Biochemist: Which surface of the target, a WSC domain-containing protein from Hermanssonia centrifuga, does this nanobody cover? Here are the sequences.

Target: MYHFTEYGIGVDCDGPETTLPPVEDPVYDLPEGWRIAMPCAVDVPERVLSDVIVSYLPSTADPYHCLSSCQSQGYHFAGLEYADECYCGTGYSGGVAPAAANVSDCSMRCAGDYIYICGGSWRMQIYTNA

Starting nanobody: QVQLVESGGGLVQAGGSLRLSCAASGFTLSNYIVYWYRQAPGKEREWVAAIRRGDGDTRYADSVKGRFTISRDNAKNTVYLQMNSLKPEDTAVYYCNVLPILGSPLDPDYWGQGTQVTVSA

Computed backbone of the complex, before any changes:
């Protein structure tokens, strides 16, 4: 049996120890002017952001990288879904905010930084700088 | 040449089955979320099914749930729609398309010719 302590001092260590840190609030790690619009929105096949385009960020997805990418392209709405999907859009589809989901539905950790949540299956975290 | 080609439609009796194919050329379909849509005469085009890239998470319109199955074969650069227990209401031209990605070579307004499915009572 192997033992591992958090400080790694001179005892026999167990094999790999997998711990997930607590989920953090990304609000202090967003590009200037951006804020959360919906912590967890129900997404639909037609998508809840208008003029939407998606980027797949399998190693870098997190709120900062997604929002920065959308901003650099001139978008004012951004969404994170399914751990590695970054959505950029011009507003809400039909001009109406989507239905709010239970915040616990957005439980998939970001592919690029697992201290943050990046939505869930058909659940989008929506940000805006509008 | 960048395109999506739908095939596999035909005439079938109610309760029958068909498998539609969506084959991509000029780009790698496995990088995309793929949708199936259908359009009956005089109606707006409606979404039918979706499949995500990677692990293949899927979603279906309520009208087809339990009867239709979307799947993909990345080696063949193709997505399928298996349609079982067909009803006359499933009669339509069926189209596939992808969710646009940043830098995609596909025109965001692209649509193929589709494939006709006719379900006789």
């Amino acid at each position: 049996m192997y033992h591992f302590t958090e400080y790694g001092i001179g005892v026999d260590c167990d094999g790999p120890e997998t711990t997930l840190p607590p989920v953090e609030d990304p609000v202090y790690d967003l590009p200037e002017g951006w804020r959360i619009a919906m912590p967890c929105a129900v997404d639909v096949p037609e998508r809840v952001l208008s003029d939407v385009i998606v980027s797949y960020l399998p190693s870098t997805a997190d709120p900062y990288h997604c929002l920065s990418s959308c901003q650099s392209q001139g978008y004012h709405f951004a969404g994170l879904e399914y751990a590695d999907e970054c959505y950029c859009g011009t507003g809400y589809s039909g001009g109406v905010a989507p239905a709010a989901a239970n915040v616990s539905d957005c439980s998939m950790r970001c592919a690029g930084d697992y201290i943050y949540i990046c939505g869930g299956s058909w659940r989008m975290q929506i940000y805006t700088n509008a | 040449q960048v395109q999506l080609v739908e095939s596999g439609g035909g005439l079938v009796q109610a309760g029958g089955s068909l498998r539609l194919s969506c084959a991509a050329s000029g780009f790698t379909l496995s990088n995309y979320i793929v949708y199936w849509y259908r359009q009956a005469p005089g109606k707006e085009r409606e979404w039918v099914a979706a499949i995500r890239r990677g692990d293949g998470d899927t979603r279906y319109a309520d009208s087809v749930k339990g009867r239709f199955t979307i799947s993909r074969d990345n080696a063949k650069n193709t997505v399928y729609l298996q349609m079982n227990s067909l009803k006359p209401e499933d009669t339509a031209v069926y189209y596939c398309n992808v969710l646009p990605i940043l830098g995609s070579p596909l025109d965001p307004d692209y649509w193929g010719q589709g494939t006709q499915v006719t379900v006789s009572a």

Structural biologist: It covers a strand carrying the target's Ile53 to Tyr56, an acidic and aromatic stretch from Glu81 to Tyr87, and loops bearing Pro45, Arg47 and Trp122. Numbering is sequential along each chain, with no antibody scheme applied. All the structures and binding effects here are computed, and none is measured.

Biochemist: Each step is compared with the reference, the best design so far. What does serine do in place of the nanobody's Asn31, a CDR1 residue that only grazes the target's Tyr56?

Structural biologist: The variant is predicted to bind worse and has no reliable placement on the target. So faint a contact does not explain that. Asn31 stays.

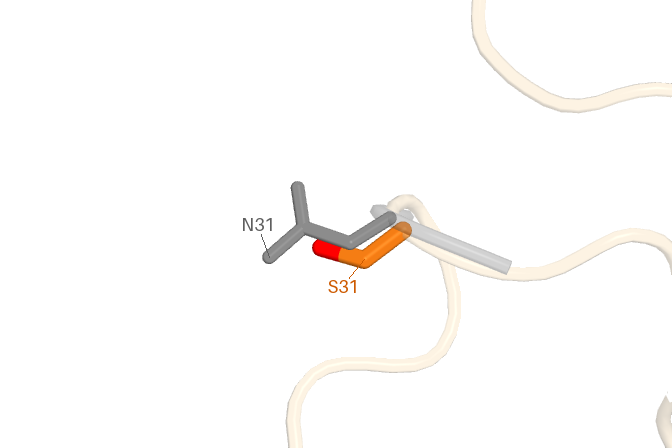
Serine in place of Asn31, with no target residue near enough to draw; close-ups show old side chains gray, new ones orange and target residues blue. Throughout, dashed lines are the polar contacts of just the one model drawn; the text goes by what most predictions agree on, which may be fewer bonds.

Biochemist: In CDR3, Pro100 makes a backbone-to-backbone hydrogen bond with the target's Val54. What about valine in its place?

Structural biologist: That is expected to hurt badly, and the complex becomes uncertain. Valine has the backbone atoms for the bond, but proline's ring probably holds them in position, so proline remains.

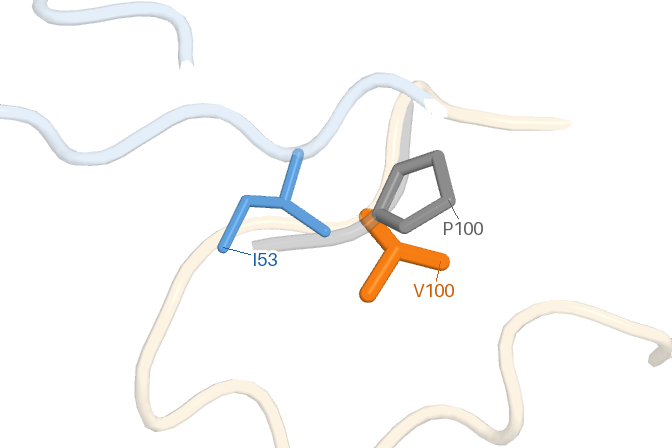
Valine in place of Pro100, beside the target's Ile53.

Biochemist: Its neighbor Leu99 rests against the target's Arg47, Val54 and Tyr87. How does phenylalanine fare in place of Leu99?

Structural biologist: It is predicted to bind better and becomes the reference. Phe99 keeps those contacts and also reaches the target's Val52. The larger, flat ring probably fills this mostly nonpolar site more completely.

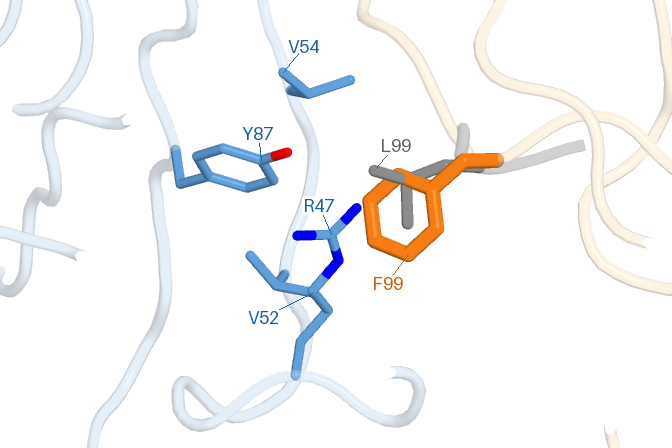
Phenylalanine in place of Leu99, among the target's Arg47, Val52, Val54 and Tyr87.

Biochemist: And tyrosine in place of Phe99, within that same cluster?

Structural biologist: Predicted binding is far worse, with no dependable arrangement of the two proteins. The only addition is a hydroxyl, which may lack room or be buried without a hydrogen-bonding partner. Phe99 is kept.

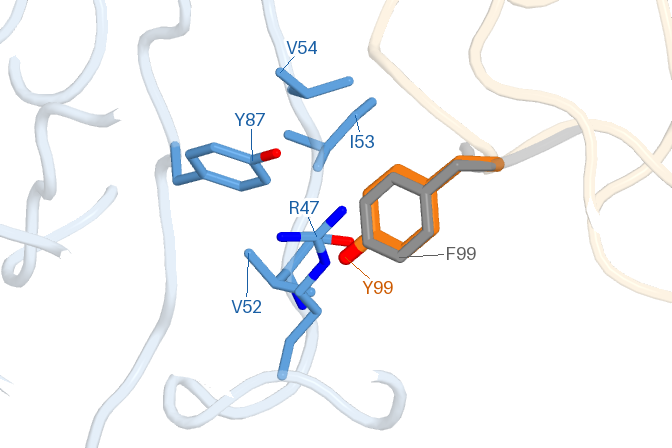
Tyrosine in place of Phe99, overlaid on the reference near the target's Arg47, Val52, Val54 and Tyr87.

Biochemist: Arg53 in CDR2 lies against the target's Tyr56 and forms a salt bridge with its Asp84. What happens with glutamate in place of Arg53?

Structural biologist: The substitution is expected to hurt severely, and the docking is unresolved. Reversing the charge presumably turns attraction to Asp84 into repulsion. Arginine stays.

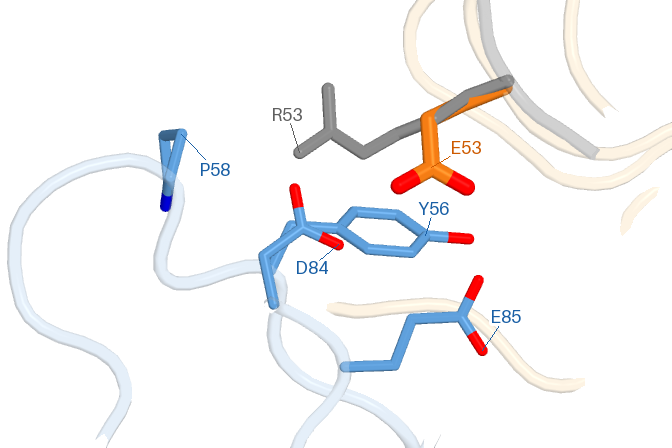
Glutamate in place of Arg53, overlaid on the reference near the target's Tyr56, Asp84 and Glu85.

Biochemist: Back at the backbone bond to the target's Val54, what about glycine in place of Pro100?

Structural biologist: This variant is predicted to bind far worse and cannot be placed with confidence. Since a branched side chain and no side chain both do poorly, proline's restraint on the backbone is the likelier asset, and it is retained.

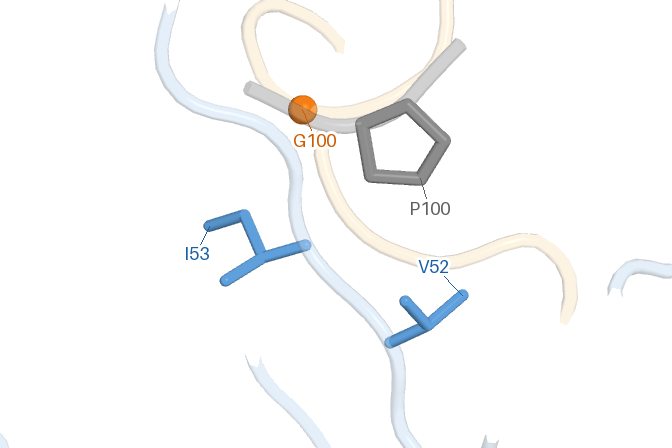
Glycine in place of Pro100, overlaid on the reference beside the target's Val52 and Ile53.

Biochemist: Ile101 in CDR3 leans on the target's Val54 and Tyr56. What does lysine do in place of Ile101?

Structural biologist: It is expected to help, so the reference now carries Lys101 along with Phe99. Lysine touches the same residues and gains no salt bridge, so the contacts alone do not explain the improvement. Its flexible hydrocarbon stem may lie more comfortably across them.

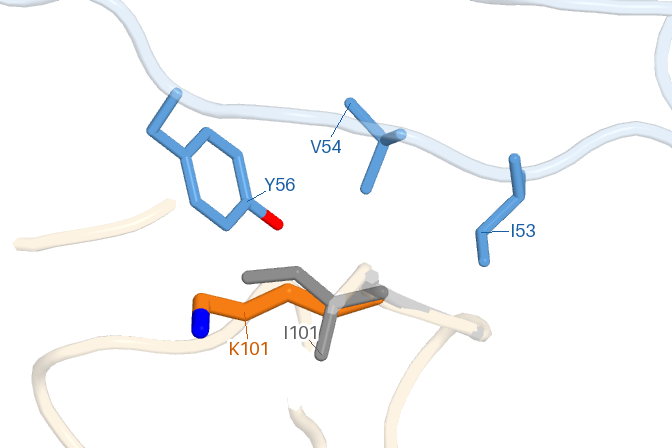
Lysine in place of Ile101, with the target's Ile53, Val54 and Tyr56.

Biochemist: Tyr35 in CDR1 sits against the target's Pro45 and hydrogen-bonds to that residue's backbone and to Arg47. What about leucine in place of Tyr35?

Structural biologist: Leucine is predicted to bind much worse, leaving the nanobody's position in doubt. It can offer nonpolar contact, but its side chain makes no hydrogen bonds, which is probably costly here. Tyrosine remains.

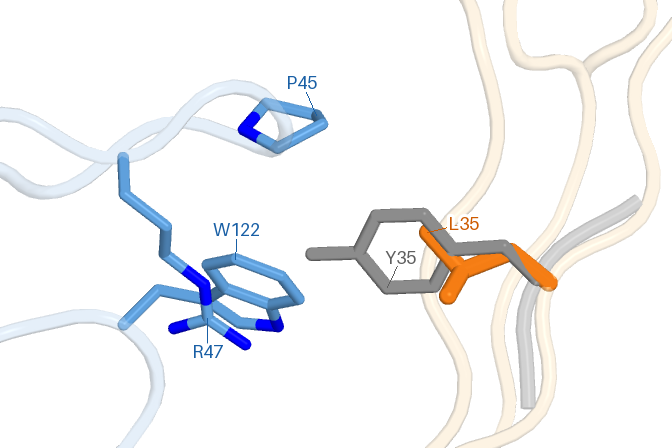
Leucine in place of Tyr35, overlaid on the reference near the target's Pro45, Arg47 and Trp122.

Biochemist: Suppose isoleucine goes in place of Phe99, which touches the target's Arg47, Val52, Val54 and Tyr87.

Structural biologist: That is expected to hurt greatly, and no trustworthy complex emerges, so Phe99 stays. Being hydrophobic is apparently not enough. Isoleucine branches close to the backbone and probably cannot fill the space that the ring does.

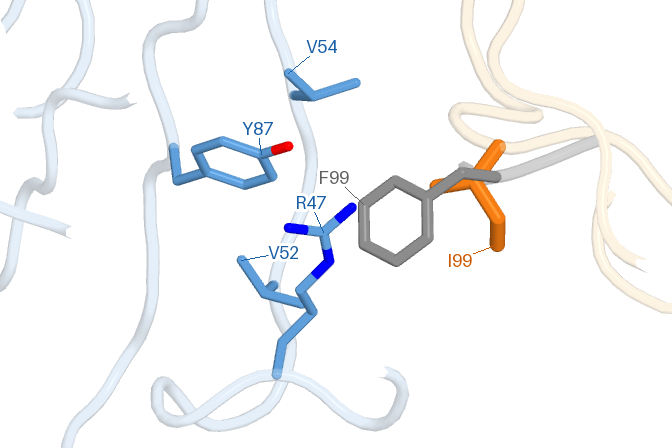
Isoleucine in place of Phe99, overlaid on the reference among the target's Arg47, Val52, Val54 and Tyr87.

Biochemist: Gly56 in CDR2 just brushes the target's Tyr82. What comes of tyrosine in place of Gly56?

Structural biologist: Binding is predicted to be far worse. The new ring finds no lasting contact with the target, and the nanobody's adjacent Asp57 loses its backbone hydrogen bond to Tyr82. Glycine may permit a loop shape that bulkier residues disturb, and it is kept.

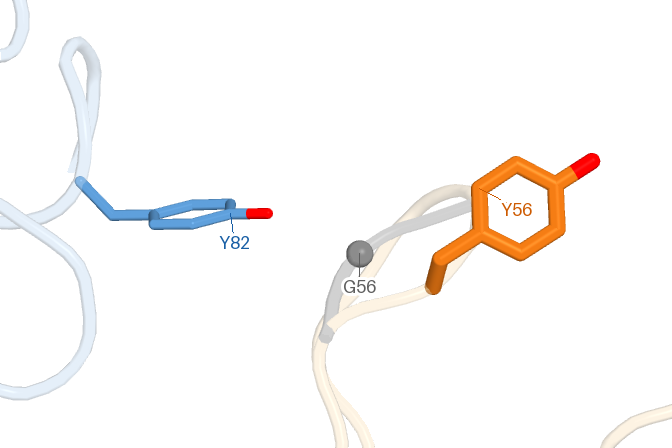
Tyrosine in place of Gly56, beside the target's Tyr82.

Biochemist: Leu102 in CDR3 nestles against the target's Ile53 and Gln73, and its backbone bonds to that of Val54. How about asparagine in place of Leu102?

Structural biologist: It is expected to hurt a great deal, and the binding mode becomes unclear. Asparagine is roughly similar in shape but polar, so it probably makes a poor partner for Ile53. Leucine stays.

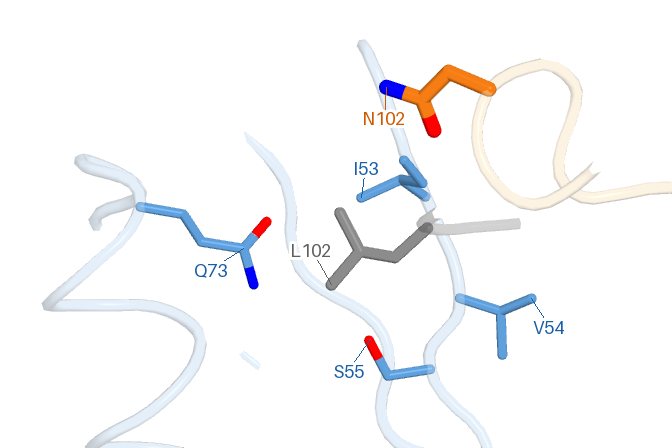
Asparagine in place of Leu102, overlaid on the reference near the target's Ile53, Val54, Ser55 and Gln73.

Biochemist: What about lysine in place of Tyr35, the residue that hydrogen-bonds to the target's Pro45 and Arg47?

Structural biologist: That design is predicted to bind far worse, without a credible fit. Lysine can donate hydrogen bonds, but it brings positive charge toward Arg47. Together with the leucine result, this suggests the site wants tyrosine's combination of ring and hydroxyl, so the reference is unchanged.

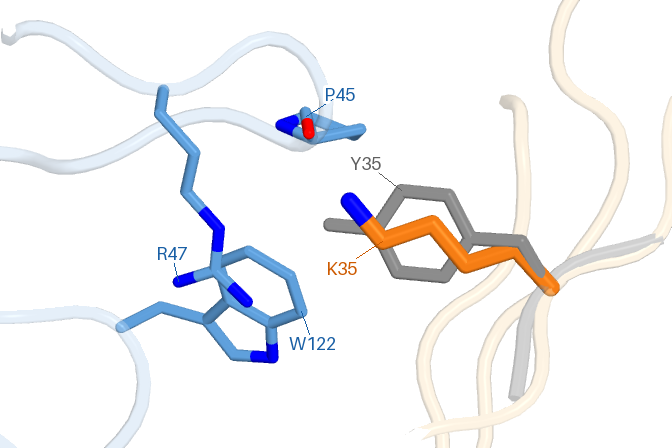
Lysine in place of Tyr35, overlaid on the reference near the target's Pro45, Arg47 and Trp122.

Biochemist: Ile33 in CDR1 presses on the target's Tyr56 and hydrogen-bonds to it through the backbone. What does valine do in place of Ile33?

Structural biologist: Small as it is, the substitution is expected to hurt badly, and the nanobody has no assured position. Losing one carbon may loosen the fit against Tyr56, though the contacts hardly account for so large an effect. Ile33 remains.

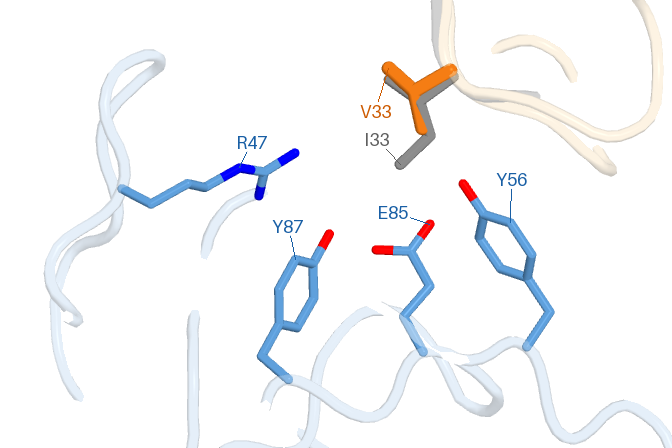
Valine in place of Ile33, overlaid on the reference near the target's Arg47, Tyr56, Glu85 and Tyr87.

Biochemist: Asp57 in CDR2 lies against the target's Tyr82, bonds to it through the backbone and also hydrogen-bonds to Ser121. And with tyrosine in place of Asp57?

Structural biologist: Predicted binding is much worse, and the interface is undetermined. A large ring probably crowds this spot and forfeits the bond to Ser121. Aspartate is retained.

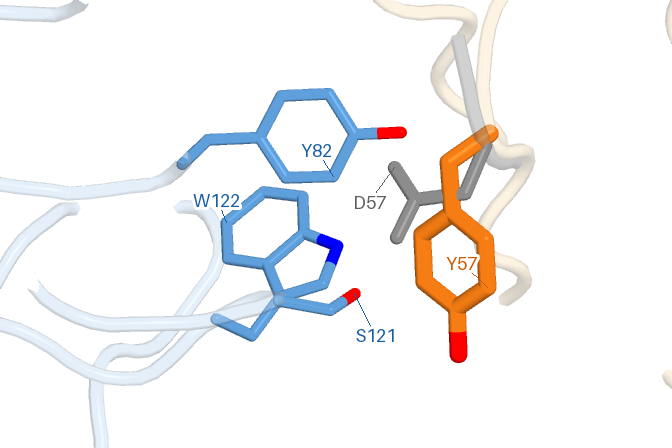
Tyrosine in place of Asp57, overlaid on the reference near the target's Tyr82, Ser121 and Trp122.

Biochemist: Arg52 in CDR2 forms salt bridges with the target's Glu81 and Glu85 and touches Tyr82, but it is also close to the target's positive Arg47. What about leucine in place of Arg52?

Structural biologist: Leucine is expected to hurt severely, and no convincing complex results. Any relief from like-charge repulsion seems to be outweighed by losing the salt bridges. Arg52 stays.

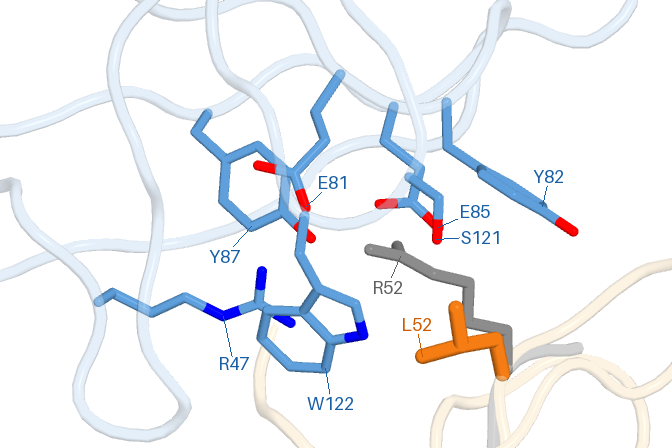
Leucine in place of Arg52, overlaid on the reference near the target's Arg47, Glu81, Tyr82 and Glu85.

Biochemist: How does glutamate fare in place of Leu102, by the target's Ile53, Val54 and Gln73?

Structural biologist: It is predicted to bind worse, though less drastically than asparagine. Glu102 keeps the backbone bond to Val54 and adds a hydrogen bond to the target's Ser55, but loses the packing against Ile53 and Gln73. That packing appears to be worth more than the new bond, so leucine is kept.

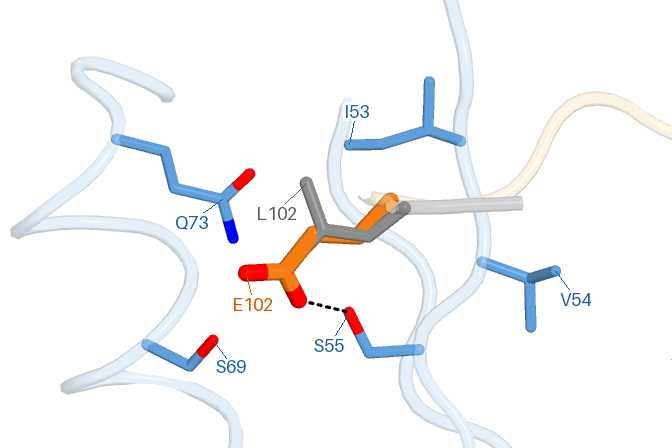
Glutamate in place of Leu102, with the target's Ile53, Val54, Ser55 and Gln73.

Biochemist: And methionine in place of Lys101, which lies across the target's Val54 and Tyr56?

Structural biologist: It is predicted to bind about equally well, and Lys101 stays in the reference. Methionine touches the same residues. This suggests that lysine's advantage over isoleucine comes from a long, unbranched side chain and does not require the charge.

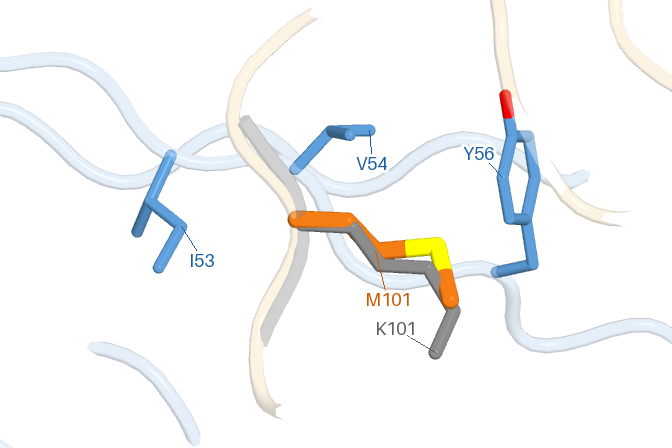
Methionine in place of Lys101, with the target's Ile53, Val54 and Tyr56.

Biochemist: Which design comes out best overall?

Structural biologist: The one with phenylalanine in place of Leu99 and lysine in place of Ile101. It is predicted to bind far better than the starting nanobody, although confidence in its modelled interface is only moderate.

Its sequence is: QVQLVESGGGLVQAGGSLRLSCAASGFTLSNYIVYWYRQAPGKEREWVAAIRRGDGDTRYADSVKGRFTISRDNAKNTVYLQMNSLKPEDTAVYYCNVFPKLGSPLDPDYWGQGTQVTVSA

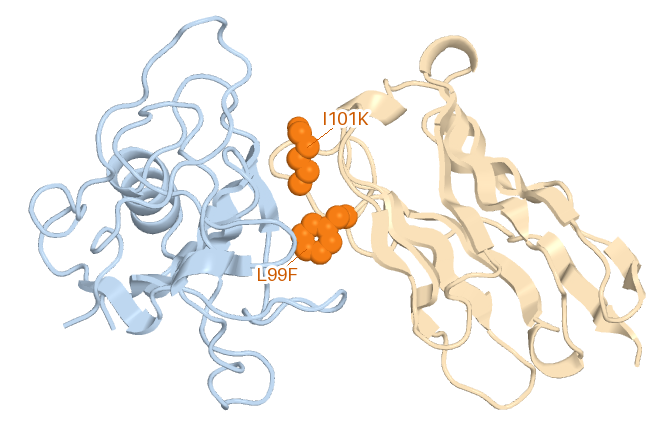
The final complex, with the target pale blue, the nanobody pale orange and the side chains that differ from the start as orange spheres.

Biochemist: So what does this target want from a binder?

Structural biologist: The predictions favor a CDR3 that pairs its backbone with the target's strand at Val54. That loop does best with phenylalanine at 99, proline at 100, a long unbranched residue such as lysine or methionine at 101, and nonpolar leucine at 102.

In CDR1, they favor keeping Asn31, with Ile33 against the target's Tyr56 and Tyr35 bonded to its Pro45 and Arg47. In CDR2, positive Arg52 and Arg53 suit the target's Glu81, Glu85 and Asp84, while compact Gly56 and Asp57 fit beside its Tyr82. The nanobody's Trp47, Ala50 and Arg59 also make contacts around the target's Pro45 and Trp122, but no step tests them.

The predictions argue against removing the positive charges at 52 and 53, adding bulky rings at 56 or 57, replacing Pro100 or Tyr35, and making 102 polar. Even conservative substitutions, such as valine at 33 or tyrosine at 99, are expected to hurt badly.